Designing a minibinder against endoribonuclease YbeY

This site on bacterial endoribonuclease YbeY confronts a binder with two kinds of chemistry. One stretch of the target is hydrophobic, rich in leucine, methionine and aromatic rings, while the neighbouring surface mixes aromatic residues with acids, arginine and histidines. A binder has to cover nonpolar surface without burying polar groups unpaired.

Target sequence: MLALDLQLAIEADNLPSQADFERWVSTALTALSQPDKAELTIRITSNDEVQQLNRDYRGKDKPTNVLSFPFEPYEALMAYAGDAAELNLLGDIIIAHDVIVSEAQAQNKPVINHYAHMTLHGVLHLLGYDHIEDDEAQAMEALETQMLAGLGIADPYRVV

Starting binder, 64 residues with two helices: SMSKEEIIEILEEELEMMLEAFDEMKELTEAQGNPPEGLEILKDMLLDLLALQKEINRYKNAKV

All structures and outcomes here are computed, so each verdict rests on prediction rather than measurement. Every mutant is made from the reference, the best design so far, which is initially the starting binder. Mutated positions always belong to the binder.

1. The binder with Y to I at position 59 and N to H at position 61 is a far weaker predicted hit than the reference. In the reference, Y59 lies against target Y57, while N61 touches target P70 and hydrogen-bonds to target E72. The mutant cannot be placed reliably, and neither mutation can be singled out.

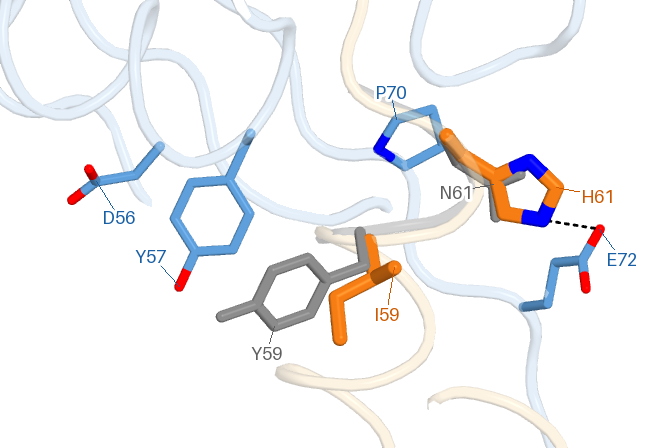
Y to I at position 59 and N to H at position 61, with old side chains gray, new ones orange and target D56, Y57, P70 and E72 blue. In every panel, a dashed line is a polar contact in that particular model; the discussion ignores those that don't recur across predictions.

2. Per the model, Q to I at position 53 with V to N at position 64 probably impairs recognition severely. Q53 originally meets target Y74. The terminal V64 rests against target R58 and T64, its backbone hydrogen-bonding to target H121, H125 and H131. No dependable complex emerges to show what becomes of these contacts.

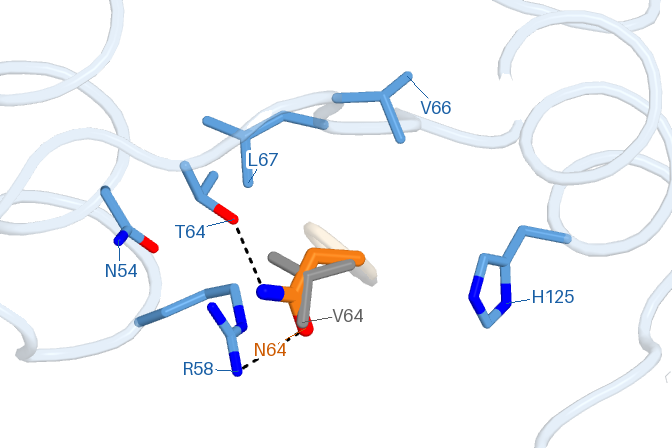
V to N at position 64, near target R58, T64 and H125.

3. If R to V at position 58 and V to W at position 64 are applied, binding is expected to drop sharply. Binder R58 contacts target Y57 and F69 and forms a salt bridge with target D92. Valine cannot supply that charge, and tryptophan may crowd the terminus, but the mutant's placement is uncertain.

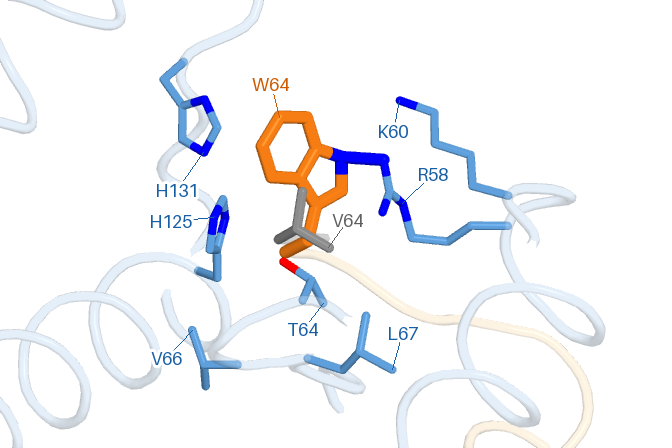
V to W at position 64, near target R58, T64, H125 and H131.

4. The variant with L to K at position 19 and N to S at position 61 is predicted to bind worse. K19, in helix 1, still touches target Y74, and S61 keeps both the contact with target P70 and the hydrogen bond to target E72. The contacts leave the decline unexplained.

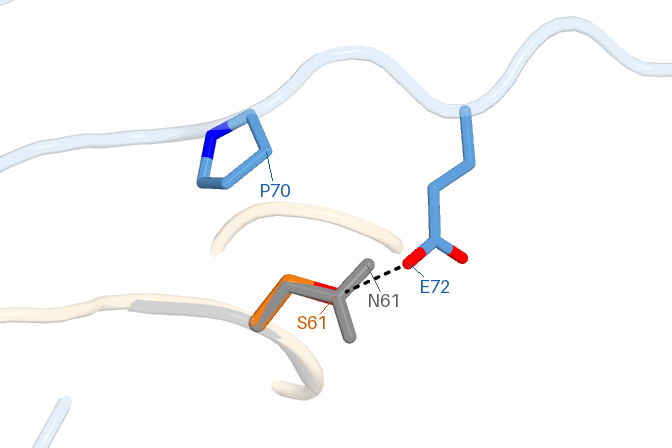
N to S at position 61, beside target P70 and E72.

5. The binder with L to V at position 49 and K to T at position 54 is a comparable predicted hit to the reference, which is retained. V49 no longer reaches target L77, T54 only grazes target F71 and loses the salt bridge to target D92, and binder L46 leaves target A81. These helix 2 contacts appear dispensable in this background.

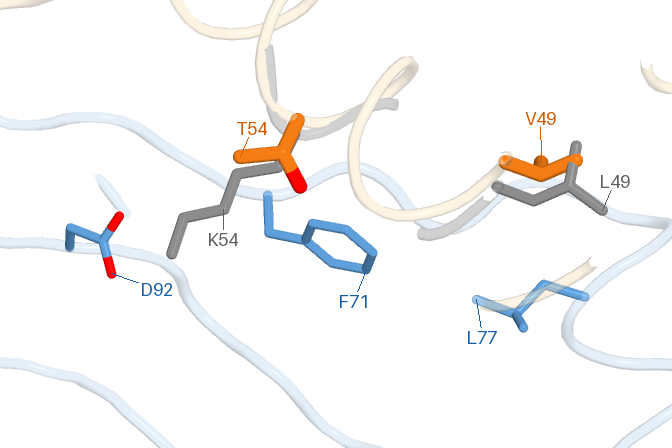
L to V at position 49 and K to T at position 54, with target F71, L77 and D92.

6. Per the model, F to Y at position 22 with K to Y at position 63 probably impairs recognition. Y22 stays against target Y80. Y63 keeps the lysine's packing and backbone hydrogen bond with target S68, but lacks its salt bridge to target D130. The missing charge is a plausible cause, though not an isolated one.

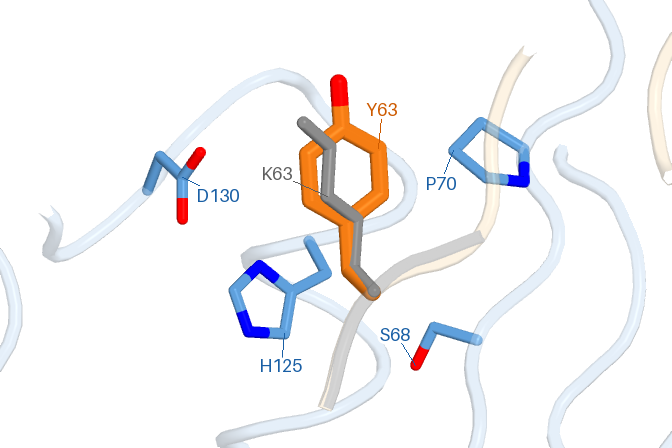
K to Y at position 63, with target S68, P70, H125 and D130.

7. If L to W at position 49 and Y to L at position 59 are applied, predicted binding falls steeply. The original residues contact target L77 and Y57, respectively, and the mutant has no trustworthy bound structure. Added bulk at 49 or the lost ring at 59 could be responsible.

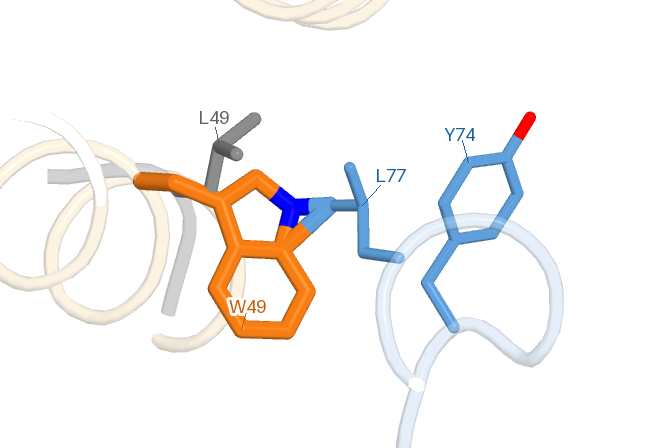
L to W at position 49, near target Y74 and L77.

8. The variant with A to D at position 62 is predicted to bind far worse. A62, in the binder's tail, tucks its methyl group against target R58 and F69. The mutant cannot be positioned with confidence, suggesting that a larger, charged group fits poorly here despite the nearby arginine.

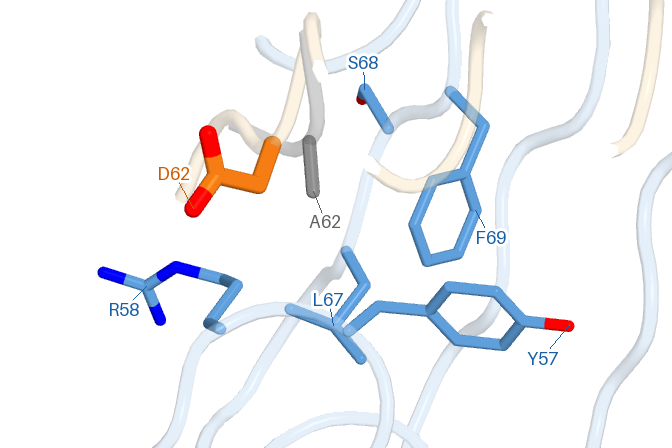
A to D at position 62, near target Y57, R58 and F69.

9. The binder with M to I at position 17 and N to A at position 57 is a stronger predicted hit and becomes the reference. Position 17 has no persistent target contact before or after. A57 gives up a hydrogen bond to the target E72 backbone and just brushes target P70 and F71. Binder L50 gains target P73, while N61 loses its bond to target E72 and K63 its contact with target P70. Alanine may stabilize helix 2 or ease its seating, but the two mutations are not separated.

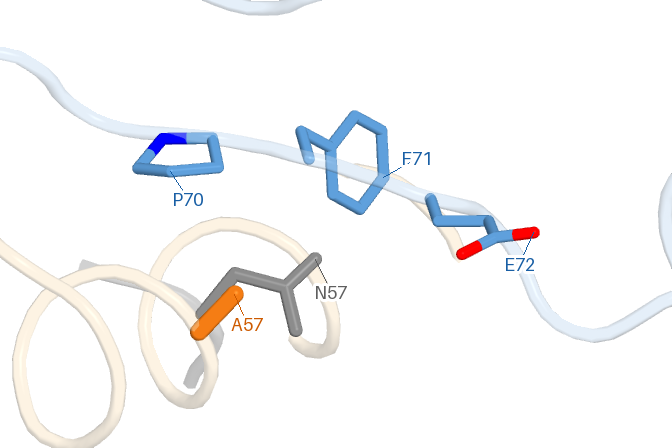
N to A at position 57, beside target P70, F71 and E72.

10. Per the model, E to K at position 20 with M to Q at position 25 probably leaves recognition intact. Neither helix 1 position engages the target steadily in either form, which may explain the tolerance. The reference is unchanged.

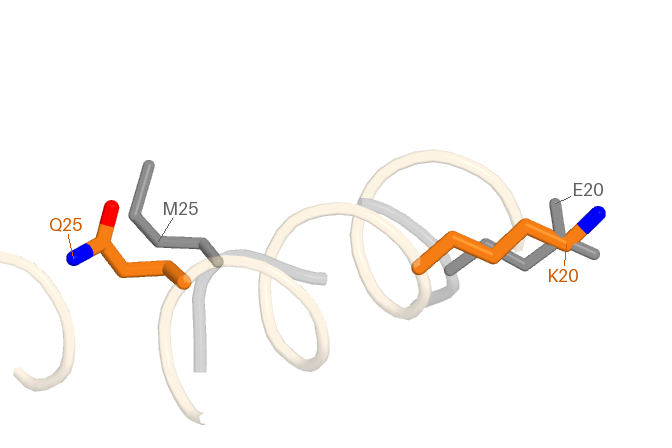
E to K at position 20 and M to Q at position 25, with no target residue close enough to draw.

11. If K to F at position 54 and E to W at position 55 are applied, binding is expected to go down greatly. K54 pairs with target D92 and touches target F71, while E55 lies against target Y57 and hydrogen-bonds to it. Two bulky aromatics may disrupt this polar arrangement, though no reliable structure shows how.

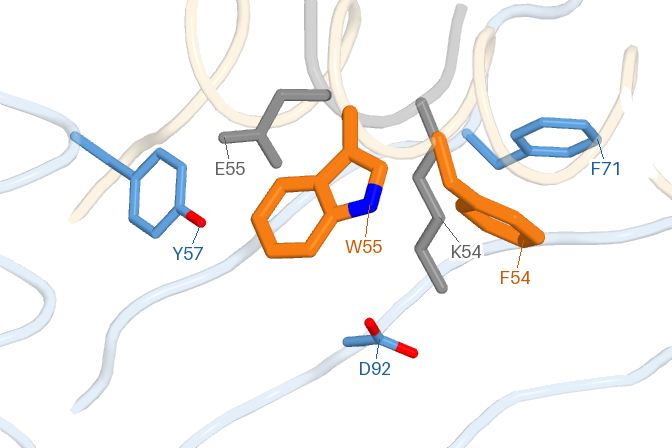
K to F at position 54 and E to W at position 55, with target Y57, F71 and D92.

12. The variant with E to T at position 55 and R to F at position 58 is predicted to bind far worse, with no settled placement. Threonine may be too short to hydrogen-bond to target Y57, and phenylalanine cannot pair with target D92. As in mutant 3, binder R58 is lost alongside another change.

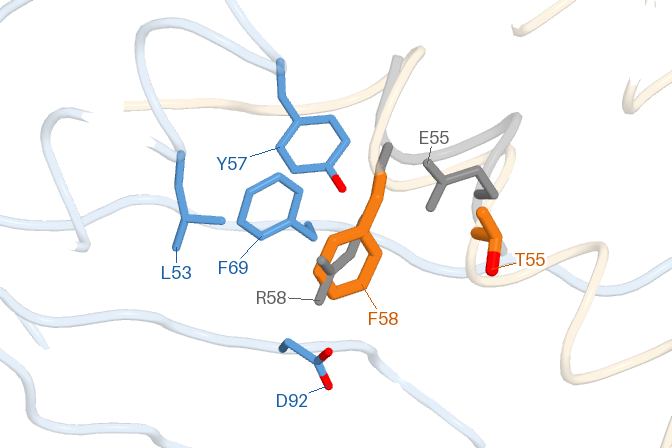
E to T at position 55 and R to F at position 58, with target Y57, F69 and D92.

13. The binder with L to V at position 46 is a stronger predicted hit and becomes the reference. Both side chains meet target L77, Y80 and A81. Binder L19 and F22 now gain target L77 and L50 gains target F71, although N61 leaves target P70. The smaller residue seems to let both helices settle onto the hydrophobic patch.

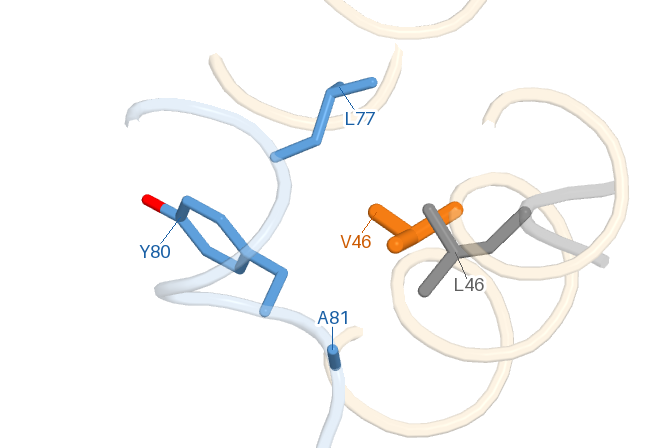
L to V at position 46, against target L77, Y80 and A81.

14. Per the model, L to E at position 50 with K to A at position 54 probably impairs recognition severely. L50 nestles among target F71, P73, L77 and M78, whereas E50 only skims target A81 and A54 has no lasting contact. Binder L42 and Q53 also lose packing, though N61 regains its bond to target E72. Since mutant 5 tolerates losing K54, a charge facing the hydrophobic patch is the likelier cause.

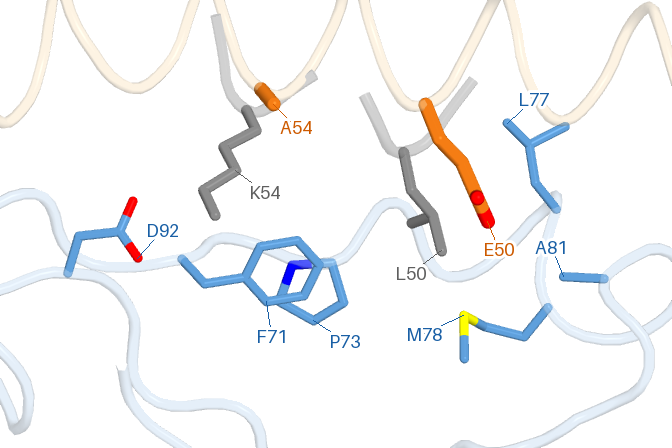
L to E at position 50 and K to A at position 54, with target F71, P73, L77, M78, A81 and D92.

15. If M to Q at position 25 and V to A at position 46 are applied, predicted binding goes up, and this mutant becomes the reference. Position 25 remains out of steady contact. A46 keeps target L77 and Y80, binder L47 takes over target A81, and L50 loses target F71. A benefit from further shrinking position 46 would fit mutants 10 and 13, but Q25 may contribute.

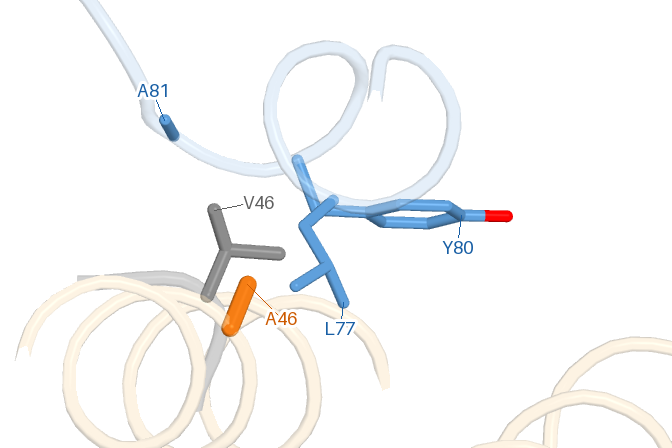
V to A at position 46, near target L77, Y80 and A81.

16. The variant with L to K at position 19 is predicted to bind worse. Leucine rests on target L77, while lysine makes only a glancing contact with target Y74. This single mutation, consistent with mutant 4, suggests that the position prefers a nonpolar side chain.

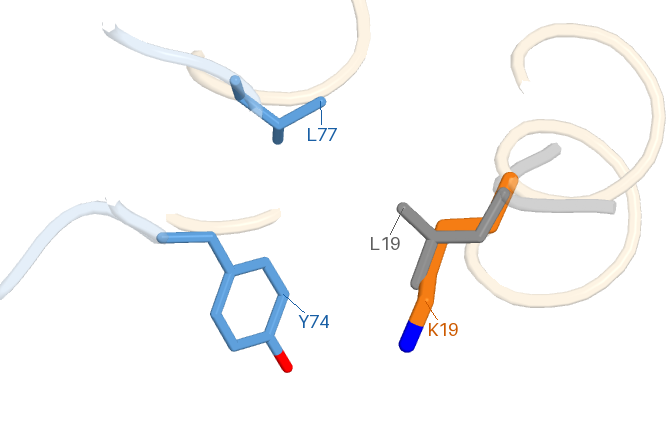
L to K at position 19, near target Y74 and L77.

17. The binder with I to L at position 10 and L to I at position 50 is a weaker predicted hit than the reference. Position 10 stays off the interface. I50 retains target P73, L77 and M78 and adds target F71, but binder Q53 loses its hydrogen bond to the target E72 backbone. The different branching may shift helix 2, although an effect from position 10 is not excluded.

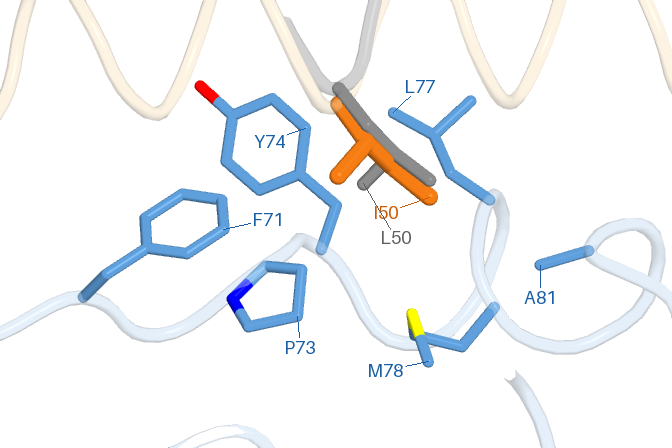
L to I at position 50, among target F71, P73, L77 and M78.

18. Per the model, L to V at position 42 with K to L at position 54 probably impairs recognition. V42 still meets target Y80, and L54 keeps target F71 without the salt bridge to target D92. Mutant 5 loses that bridge at no evident cost, so the contacts do not settle the cause.

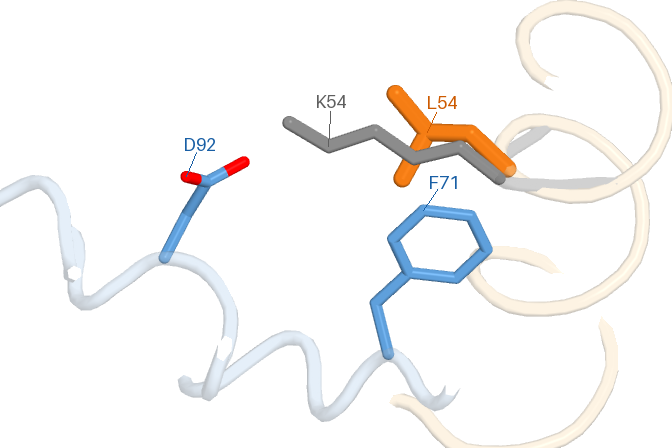
K to L at position 54, beside target F71 and D92.

The best design is mutant 15, which carries M to I at position 17, M to Q at position 25, L to A at position 46 and N to A at position 57. It is predicted to bind far better than the starting binder, with a confidently modelled interface.

Final sequence: SMSKEEIIEILEEELEIMLEAFDEQKELTEAQGNPPEGLEILKDMALDLLALQKEIARYKNAKV

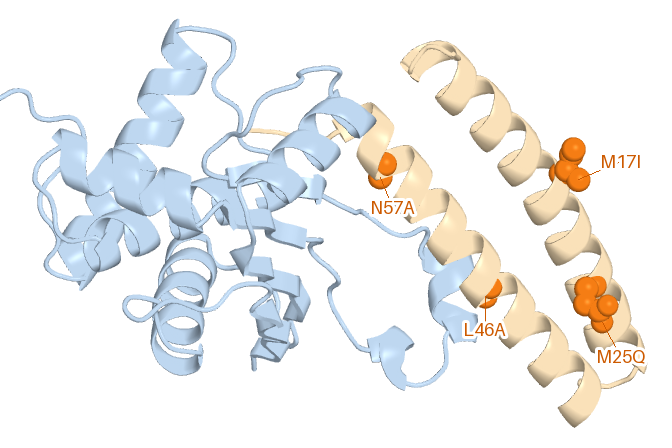
The whole final complex, with the target pale blue, the binder pale orange and side chains that differ from the start as orange spheres.

Around target L77 and Y80, the predictions favor a nonpolar binder face: leucines at 19 and 50, accompanied by F22, L42 and L47, with a small residue at 46. Further along helix 2, they favor keeping Q53 for hydrogen bonds to the target backbone, E55 and aromatic Y59 against target Y57, and positively charged R58 opposite target D92, with alanine accommodated at 57. In the tail, the favored arrangement is a small A62, K63 paired with target D130, and a compact, nonpolar V64. Most of these preferences rest on paired mutations, and only positions 19, 46 and 62 are tested alone. The predictions argue against lysine at 19, aspartate at 62 and probably glutamate at 50, and against trading the interface's charged side chains for bulky aromatics.